The target is large ribosomal subunit protein uL24 from Synechococcus sp.

Target sequence: MATASPTRTKMRIRKGDTVQVIAGKDKGKTGEVLRTLPWENRVVVQGVNLRTRHVKPAQEGESGRIVTEEASLHASNVMVYSTDKKVASRVEIVVDKDGNKKRKLKKTGELLD

Starting minibinder sequence: SRREALRRFERRVERIERQHARLVDRLTDRFFDRRDAMEDAGAPDEALDRLAERHDRIIDAAFRRFRRRIRRQLRAYLRAQ

Predicted complex (target, then binder):
């Protein structure tokens, strides 16, 4: 597997973040990050980039089904959204006095971790 | 020895990961700096969307190269076993 390395690629956006879409057809929508795809630099955001697909039947003779679910989008097409300040912001990495990296919203100064 | 080959593989992968992470950070910061400047200048949404699409292609290429480099190291390590 290409990810046999013990070190993972890390993203500034993480599962559980509230984000706002800043480009494309869903621009302006906000939602929670349902999962990240770090090896593609992509995220899946609740209610964003909805796609409809046909799921093939599990065995012959069964009808398939139609599902609507969120497709991934590039992580650079979203920004973390401050629900408190009602603004999307870039994330910067800051180092605290103990040497621990923290995520900080550039526009609001809020720490996310 | 097999232990030496594993340590060499691990060091090479770590180097590739660091180089890739720095590149992605640089490309991402450059994109958002440019986007901020265009917004401040009143660029229309269409122009901002085109910038994002270009950035998406650049990032996709960087990740394809990263995955190729990792695969190459893995194959080389496995051949040395």
């Amino acid at each position: 597997m290409a990810t046999a390395s013990p070190t993972r690629t890390k993203m500034r956006i993480r599962k559980g973040d509230t984000v706002q879409v800043i480009a494309g057809k869903d621009k302006g929508k906000t939602g929670e990050v349902l999962r990240t795809l770090p090896w593609e630099n992509r995220v899946v955001v609740q209610g964003v980039n909805l796609r409809t697909r046909h799921v093939k039947p599990a065995q012959e003779g069964e009808s398939g089904r139609i599902v609507t679910e969120e497709a991934s989008l590039h992580a650079s097409n979203v920004m973390v959204y401050s629900t408190d300040k009602k603004v999307a912001s870039r994330v910067e990495i800051v180092v605290d006095k103990d040497g621990n990296k923290k995520r900080k919203l550039k526009k609001t100064g809020e720490l996310l971790d | 020895s097999r232990r030496e080959a594993l340590r060499r593989f691990e060091r090479r992968v770590e180097r590739i990961e660091r180089q890739h992470a720095r590149l992605v950070d640089r490309l991402t910061d450059r994109f958002f700096d440019r986007r901020d400047a265009m917004e401040d200048a009143g660029a229309p949404d269409e122009a901002l969307d085109r910038l994002a699409e270009r950035h998406d292609r650049i990032i996709d290429a960087a990740f394809r190269r990263f995955r190729r480099r990792i695969r190459r190291q893995l194959r080389a390590y496995l051949r040395a076993q």

All structures and binding effects described here are computed, not measured.

Is predicted binding lower or higher after Arg35Phe + Asp45Ser + Asp56Asn in the binder?

Result: Higher, and this candidate becomes the running best. On the binder's first helix, Arg35 sat near the target's like-charged Lys27. Phe35 gives up a backbone hydrogen bond to target Ile22 but packs against Ile22 and Met79, plausibly a better match for these nonpolar side chains. On the second helix, Ser45 trades a salt bridge with target Lys27 for a hydrogen bond, while Asn56 keeps the contacts with target His74 and Asn77. The gain cannot be assigned to one mutation.

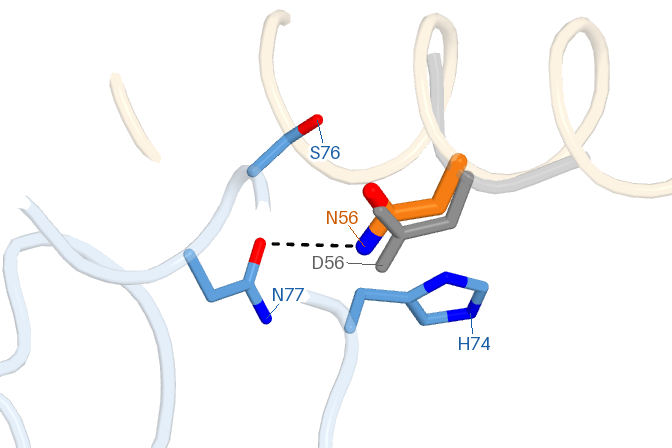
Asp56Asn near target His74, Ser76 and Asn77, with the old side chain gray, the new one orange and target residues blue. Each close-up shows one of several predicted models, with close polar atoms joined by dashes; the text follows the consensus of the predictions, so the two can differ.

Is Arg18Lys + Ala21Ile + Asp29Leu predicted to strengthen or weaken binding?

Result: Predicted to weaken it. Binder Asp29, on the first helix, formed salt bridges with target Arg12 and Arg90, which uncharged leucine cannot do. That seems the likeliest cost, since binder position 18 has no steady contact and position 21 only grazes the target, before and after.

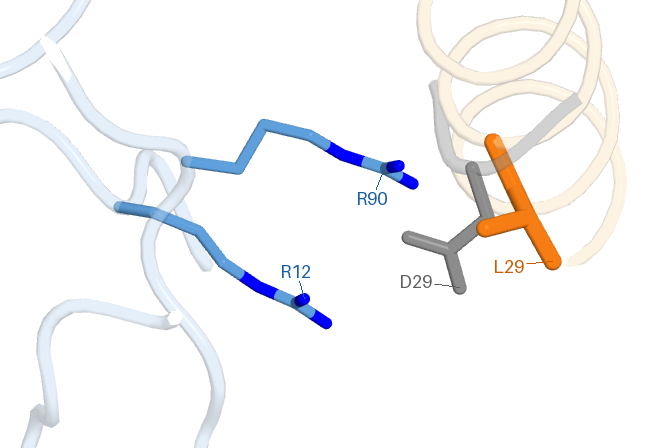
Asp29Leu beside target Arg12 and Arg90.

Is Asp25Tyr + Asp33Trp + Phe63Tyr a predicted gain or loss for binding?

Result: Seemingly a large loss. The binder's Asp25 and Asp33 paired with target Arg12 and Arg90, respectively, and their aromatic replacements hardly reach those arginines. On the second helix, Tyr63 keeps its packing against target Trp39, Glu40 and Asn41 and adds a hydrogen bond to the Pro38 backbone. The missing charges probably outweigh that addition.

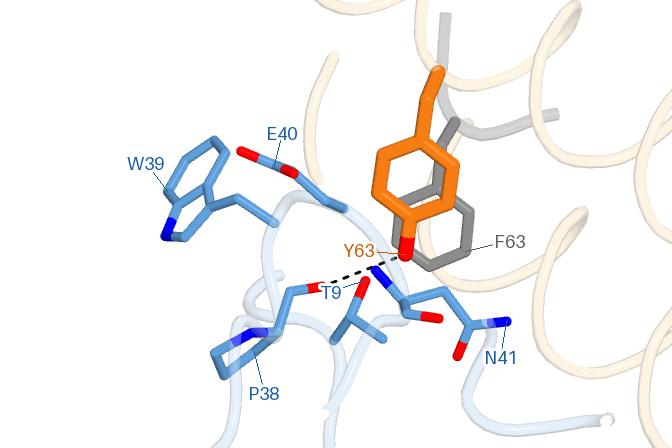
Phe63Tyr with target Pro38, Trp39, Glu40 and Asn41.

If you tried Glu17Tyr + Phe32Met + Ile59Leu, what would you expect for binding?

Result: A steep predicted decline. Binder Phe32 lay against target Ser76, Met79 and Arg90, whereas Met32 only brushes Arg12. The binder shifts, with Tyr17 on target Trp39 where Glu17 had paired with Arg8, and Leu59 against target Asn41. Binder Asp25 and Asp29 lose salt bridges too, so the flexible methionine may be failing to replace an anchoring ring.

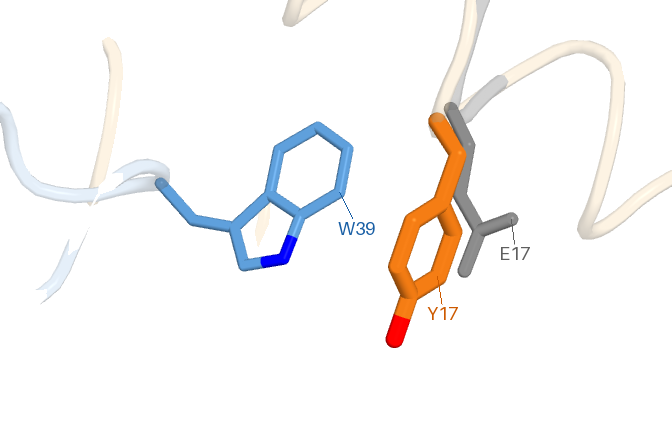
Glu17Tyr near target Trp39, with the old binder laid onto the new pose.

Rank Arg18Pro + Phe35Tyr + Leu48Met against the running best: which is predicted to bind more strongly?

Result: Neither; they look equivalent, and the running best stays. Binder Tyr35 preserves the packing on target Ile22 and Met79 and adds a hydrogen bond to the Ile22 backbone, with no net benefit to the candidate. Binder position 48 still only skims target Lys27. Proline often disrupts helices, but at the noncontacting position 18 it carries no evident penalty.

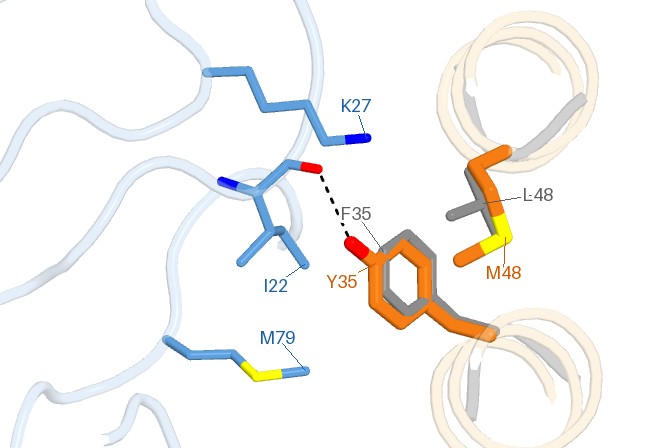
Phe35Tyr and Leu48Met with target Ile22, Lys27 and Met79.

Does modelled binding rise or fall after Glu14Asp + Asp25Glu + Phe32Met?

Result: It falls. The binder's shorter Asp14 still pairs with target Arg8 but no longer packs against it. Glu25 keeps the charge yet loses the salt bridge to target Arg12, as does the unchanged Asp29. Met32 reaches target Met79 and Arg90 but not Ser76, again suggesting that a ring fills this site better.

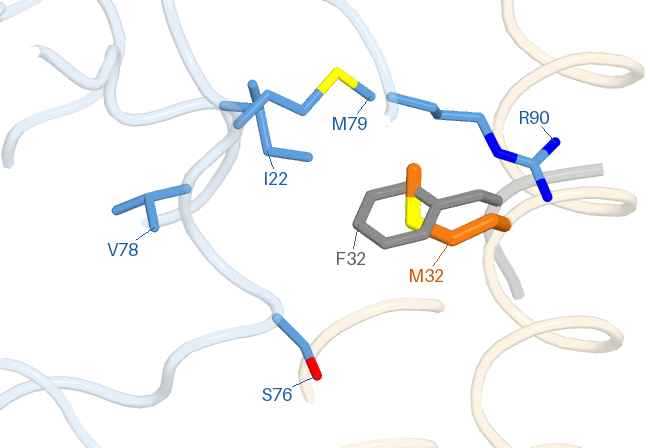
Phe32Met among target Ile22, Ser76, Val78, Met79 and Arg90.

Should Asp29Trp + Asp49Phe + Ile70Met strengthen or weaken predicted binding?

Result: It is predicted to weaken it greatly. No reliable binding arrangement emerges, so the new contacts are unknown. In the running best, Asp29 pairs with target Arg12 and Arg90, Asp49 hydrogen-bonds to the target's Gly24 backbone, and Ile70 rests on target Trp39. Replacing small acids with bulky rings on both helices may be too disruptive.

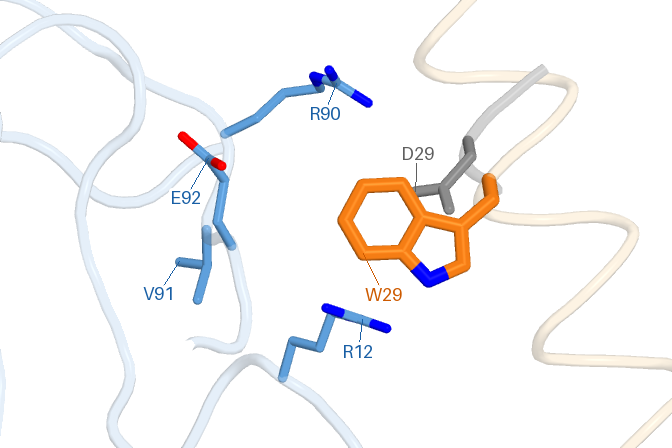
Asp29Trp with target Arg12, Arg90, Val91 and Glu92.

In the prediction, is Glu14Asp + Phe35Leu + Ile59Leu a gain or a loss?

Result: Apparently a heavy loss. Binder Leu35 lies against target Arg90, abandoning the Ile22 and Met79 patch that phenylalanine covered. Asp14 loses its hold on target Arg8, and Leu59 settles on target Asn41. A ring at 35 may help seat the first helix, though the whole binder moves and the causes are hard to separate.

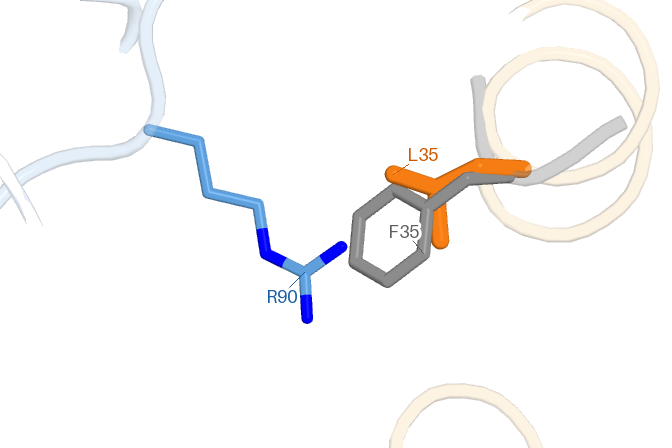
Phe35Leu near target Arg90, with the old binder laid onto the new pose.

What would you anticipate for binding from Asp25Gly + Asp29Gln + Phe63Leu?

Result: A sharp computed decline. Binder Gly25 and Gln29 cannot form the aspartates' salt bridges with target Arg12 and Arg90, and glycine tends to loosen a helix. Leu63 keeps target Glu40 but loses Trp39 and Asn41, and the binder shifts. Removing acid from opposite the arginines is a plausible cause.

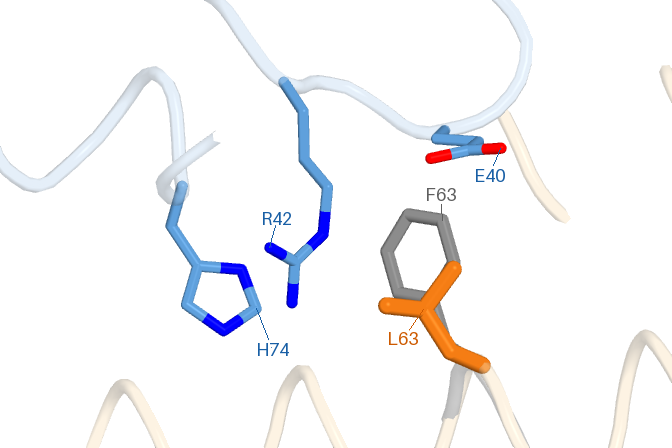
Phe63Leu with target Glu40, Arg42 and His74, the old binder laid onto the new pose.

Which should bind more strongly in the model, Phe31Ala + Leu48Ile + Ala52Arg or the running best?

Result: The running best. Binder Ala31 is too short to pack on target Ser76 as phenylalanine did, and Ile48 loses a faint contact with target Lys27. On the second helix, Arg52 reaches target Ile22, Asn77 and the Ser76 backbone. However, binder Phe35, Ser45 and Asp49 lose their contacts with target Ile22, Lys27 and Gly24, perhaps because the long arginine crowds that region.

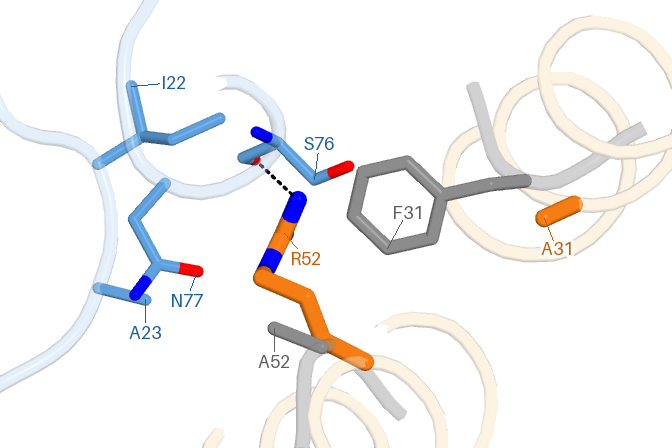
Ala52Arg and Phe31Ala with target Ile22, Ala23, Ser76 and Asn77.

Is computed binding lower or higher after Arg18Tyr + Asp36Asn?

Result: Much lower. Binder position 18 still makes no steady contact, which points toward position 36 on the first helix. Asparagine is about the size of aspartate but lacks its charge, and the salt bridge to target Arg90 disappears. Binder Asp29 also loses its pairing with target Arg12.

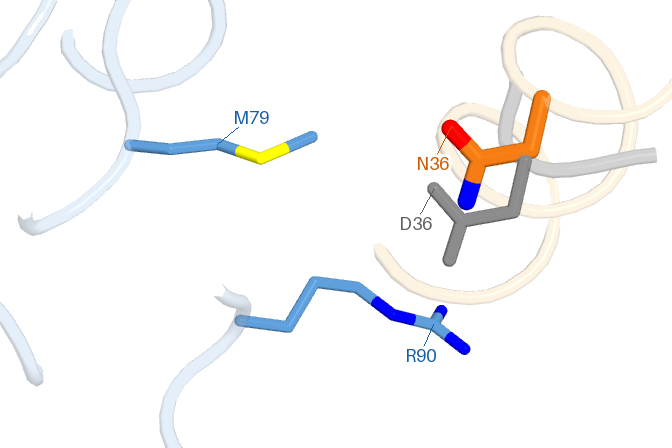
Asp36Asn beside target Met79 and Arg90.

Is Phe31Trp + Phe63Leu expected to strengthen or weaken binding?

Result: Expected to weaken it considerably. Binder Trp31 stays on target Ser76 and adds a hydrogen bond to its backbone. Leu63 again keeps only target Glu40, and binder Ile70 comes off target Trp39. Tryptophan's bulk or leucine's shape could be responsible, but the contacts do not settle which.

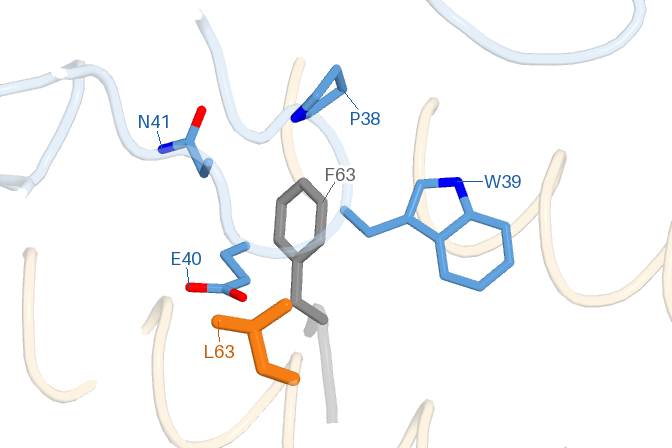
Phe63Leu with target Pro38, Trp39, Glu40 and Asn41.

Would you call Phe32Tyr + Phe63Val a predicted gain or loss?

Result: Seemingly a gain, and both mutations enter the running best. Binder Tyr32 retains the ring's packing and adds a hydrogen bond to the target's Val78 backbone. Val63 touches only target Glu40, just as leucine did, so lost packing there cannot by itself explain the earlier declines.

The smaller valine may let the helices settle differently. Binder His20 now bonds to the target's Trp39 backbone, Val24 packs on target Asn41, and Asp60 pairs with target Arg42. Meanwhile, packing on target Arg8 and the salt bridge from binder Asp25 to target Arg12 are lost, so neither looks indispensable.

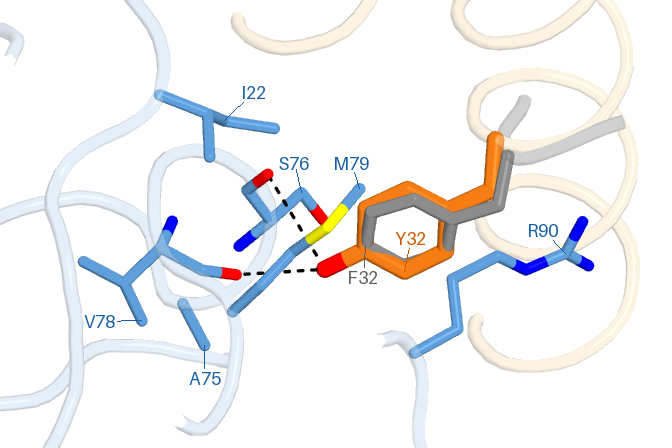
Phe32Tyr among target Ile22, Ser76, Val78, Met79 and Arg90.

If you tried Phe35Tyr + Asp49Ser + Asp60Leu, what outcome would you predict?

Result: A large predicted decline. Binder Tyr35 makes the same contacts as in its earlier, neutral candidate, so suspicion falls on the second helix. There Ser49 loses aspartate's bonds to target Lys27 and the Gly24 backbone, while Leu60 loses those to target Arg42 and His74. These polar, largely basic sites appear to favor acids.

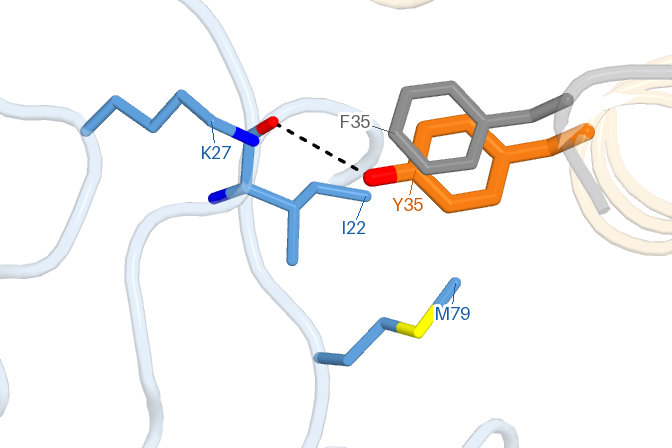
Phe35Tyr with target Ile22, Lys27 and Met79.

Rank Ile16Val + Glu17Gln + Tyr32Phe against the running best: which has stronger modelled binding?

Result: Neither; they appear about equal, so the running best keeps Tyr32. Binder position 16 stays off the interface, and Gln17 packs on target Trp39, which glutamate only grazed. Phe32 loses the bond to target Val78 but retains the packing. Unless Gln17 compensates, the ring seems to matter more than its hydroxyl.

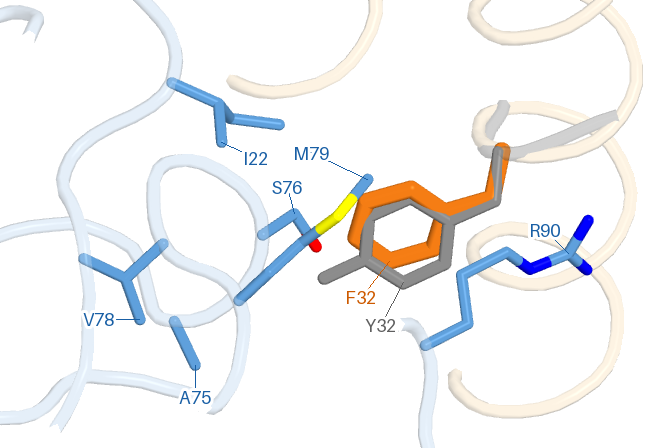
Tyr32Phe among target Ile22, Ser76, Val78, Met79 and Arg90.

Is predicted binding lower or higher after Tyr32Leu + Asn56Asp?

Result: Lower. Binder Leu32 keeps only target Arg90, giving up Ser76, Met79 and the Val78 backbone. Asp56 contacts target His74 and Asn77 just as asparagine did, although binder Asp49 loses its salt bridge to target Lys27. As with methionine, the missing ring at 32 is the likelier explanation.

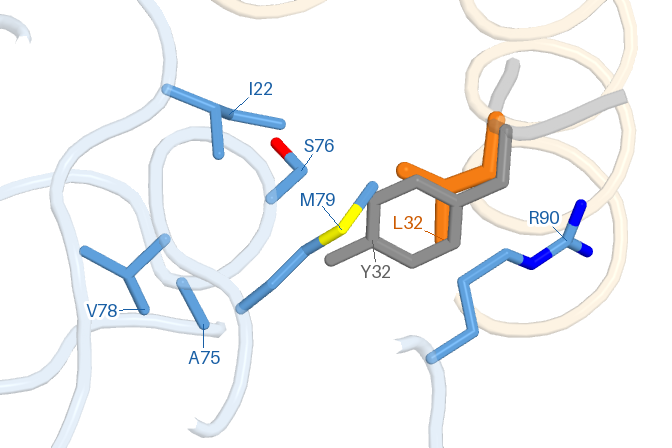
Tyr32Leu among target Ile22, Ser76, Val78, Met79 and Arg90.

Is His20Asp + Phe31Tyr + Arg67Ser predicted to strengthen or weaken binding?

Result: Predicted to weaken it. Binder Asp20 loses histidine's hydrogen bond to the target's Trp39 backbone, and the short Ser67 loses arginine's packing and salt bridge with target Glu40. Tyr31 adds a bond to the target's Ser76 backbone, but binder Tyr32 slips off that residue. Both helices loosen their grip around target residues 39 to 42, which may account for the decline.

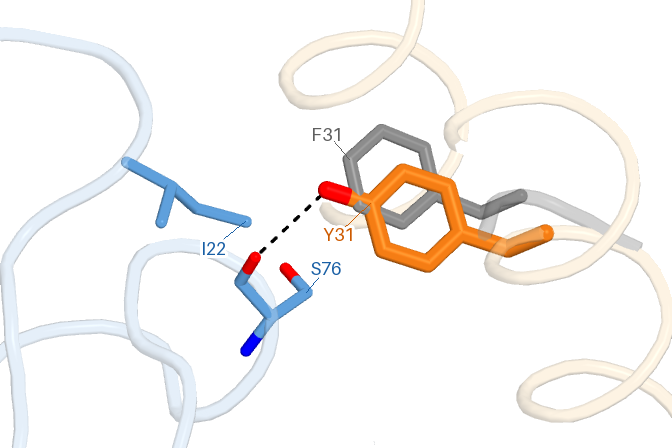
Phe31Tyr beside target Ile22 and Ser76.

Does Val24Leu + Asp36Glu + Arg67Tyr look like a gain or a loss for predicted binding?

Result: Seemingly a gain, giving a new running best. Binder Leu24 still packs on target Asn41, and Glu36 preserves the salt bridge to target Arg90 that asparagine lost. Tyr67 packs against target Glu40 and hydrogen-bonds to it, suggesting that reach matters more here than positive charge. Binder Thr28 and His55 also gain contacts with target Ser76. No single mutation can be credited.

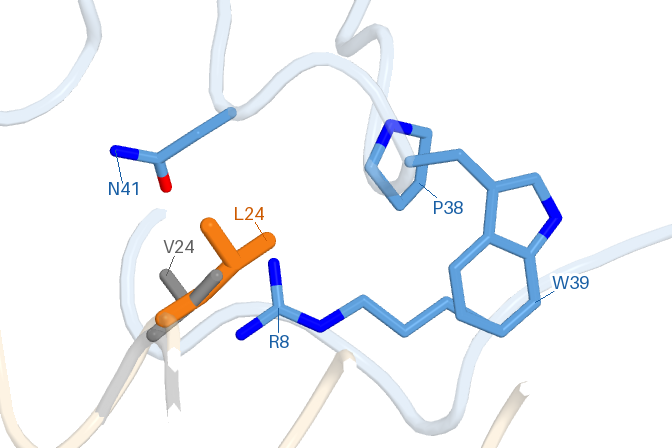
Val24Leu with target Arg8, Pro38, Trp39 and Asn41.

This candidate is the best overall, with a confidently modelled interface and much stronger predicted binding than the start. It carries Val24Leu + Phe32Tyr + Arg35Phe + Asp36Glu + Asp45Ser + Asp56Asn + Phe63Val + Arg67Tyr.

Final sequence: SRREALRRFERRVERIERQHARLLDRLTDRFYDRFEAMEDAGAPSEALDRLAERHNRIIDAAVRRFYRRIRRQLRAYLRAQ

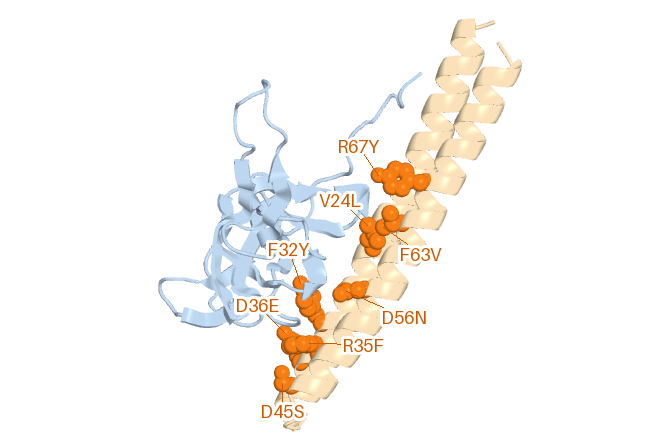
The final complex, with the target pale blue, the binder pale orange and side chains that differ from the start as orange spheres.

The predictions favor a binder with aromatic packing flanked by acids, although every mutation was tried in combination. On the first helix, they favor Phe31 against target Ser76, tyrosine or phenylalanine at 32 over target Ser76, Met79 and Arg90, and a ring at 35 against target Ile22. Acids at binder positions 29, 33 and 36 meet target Arg90, with Asp29 also reaching Arg12.

On the second helix, they favor Asp49 by target Gly24, Asn56 by target His74 and Asn77, and Asp60 by target Arg42 and His74. The target's Trp39 to Asn41 stretch is covered by binder His20, Leu24, a small Val63, Phe66 and Tyr67.

The predictions argue against neutralizing those acids, putting methionine or leucine at 32, using leucine at 35 or 63, or shortening 31 or 67. They also give little reason to trade an established salt bridge or ring contact for an extra hydrogen bond elsewhere.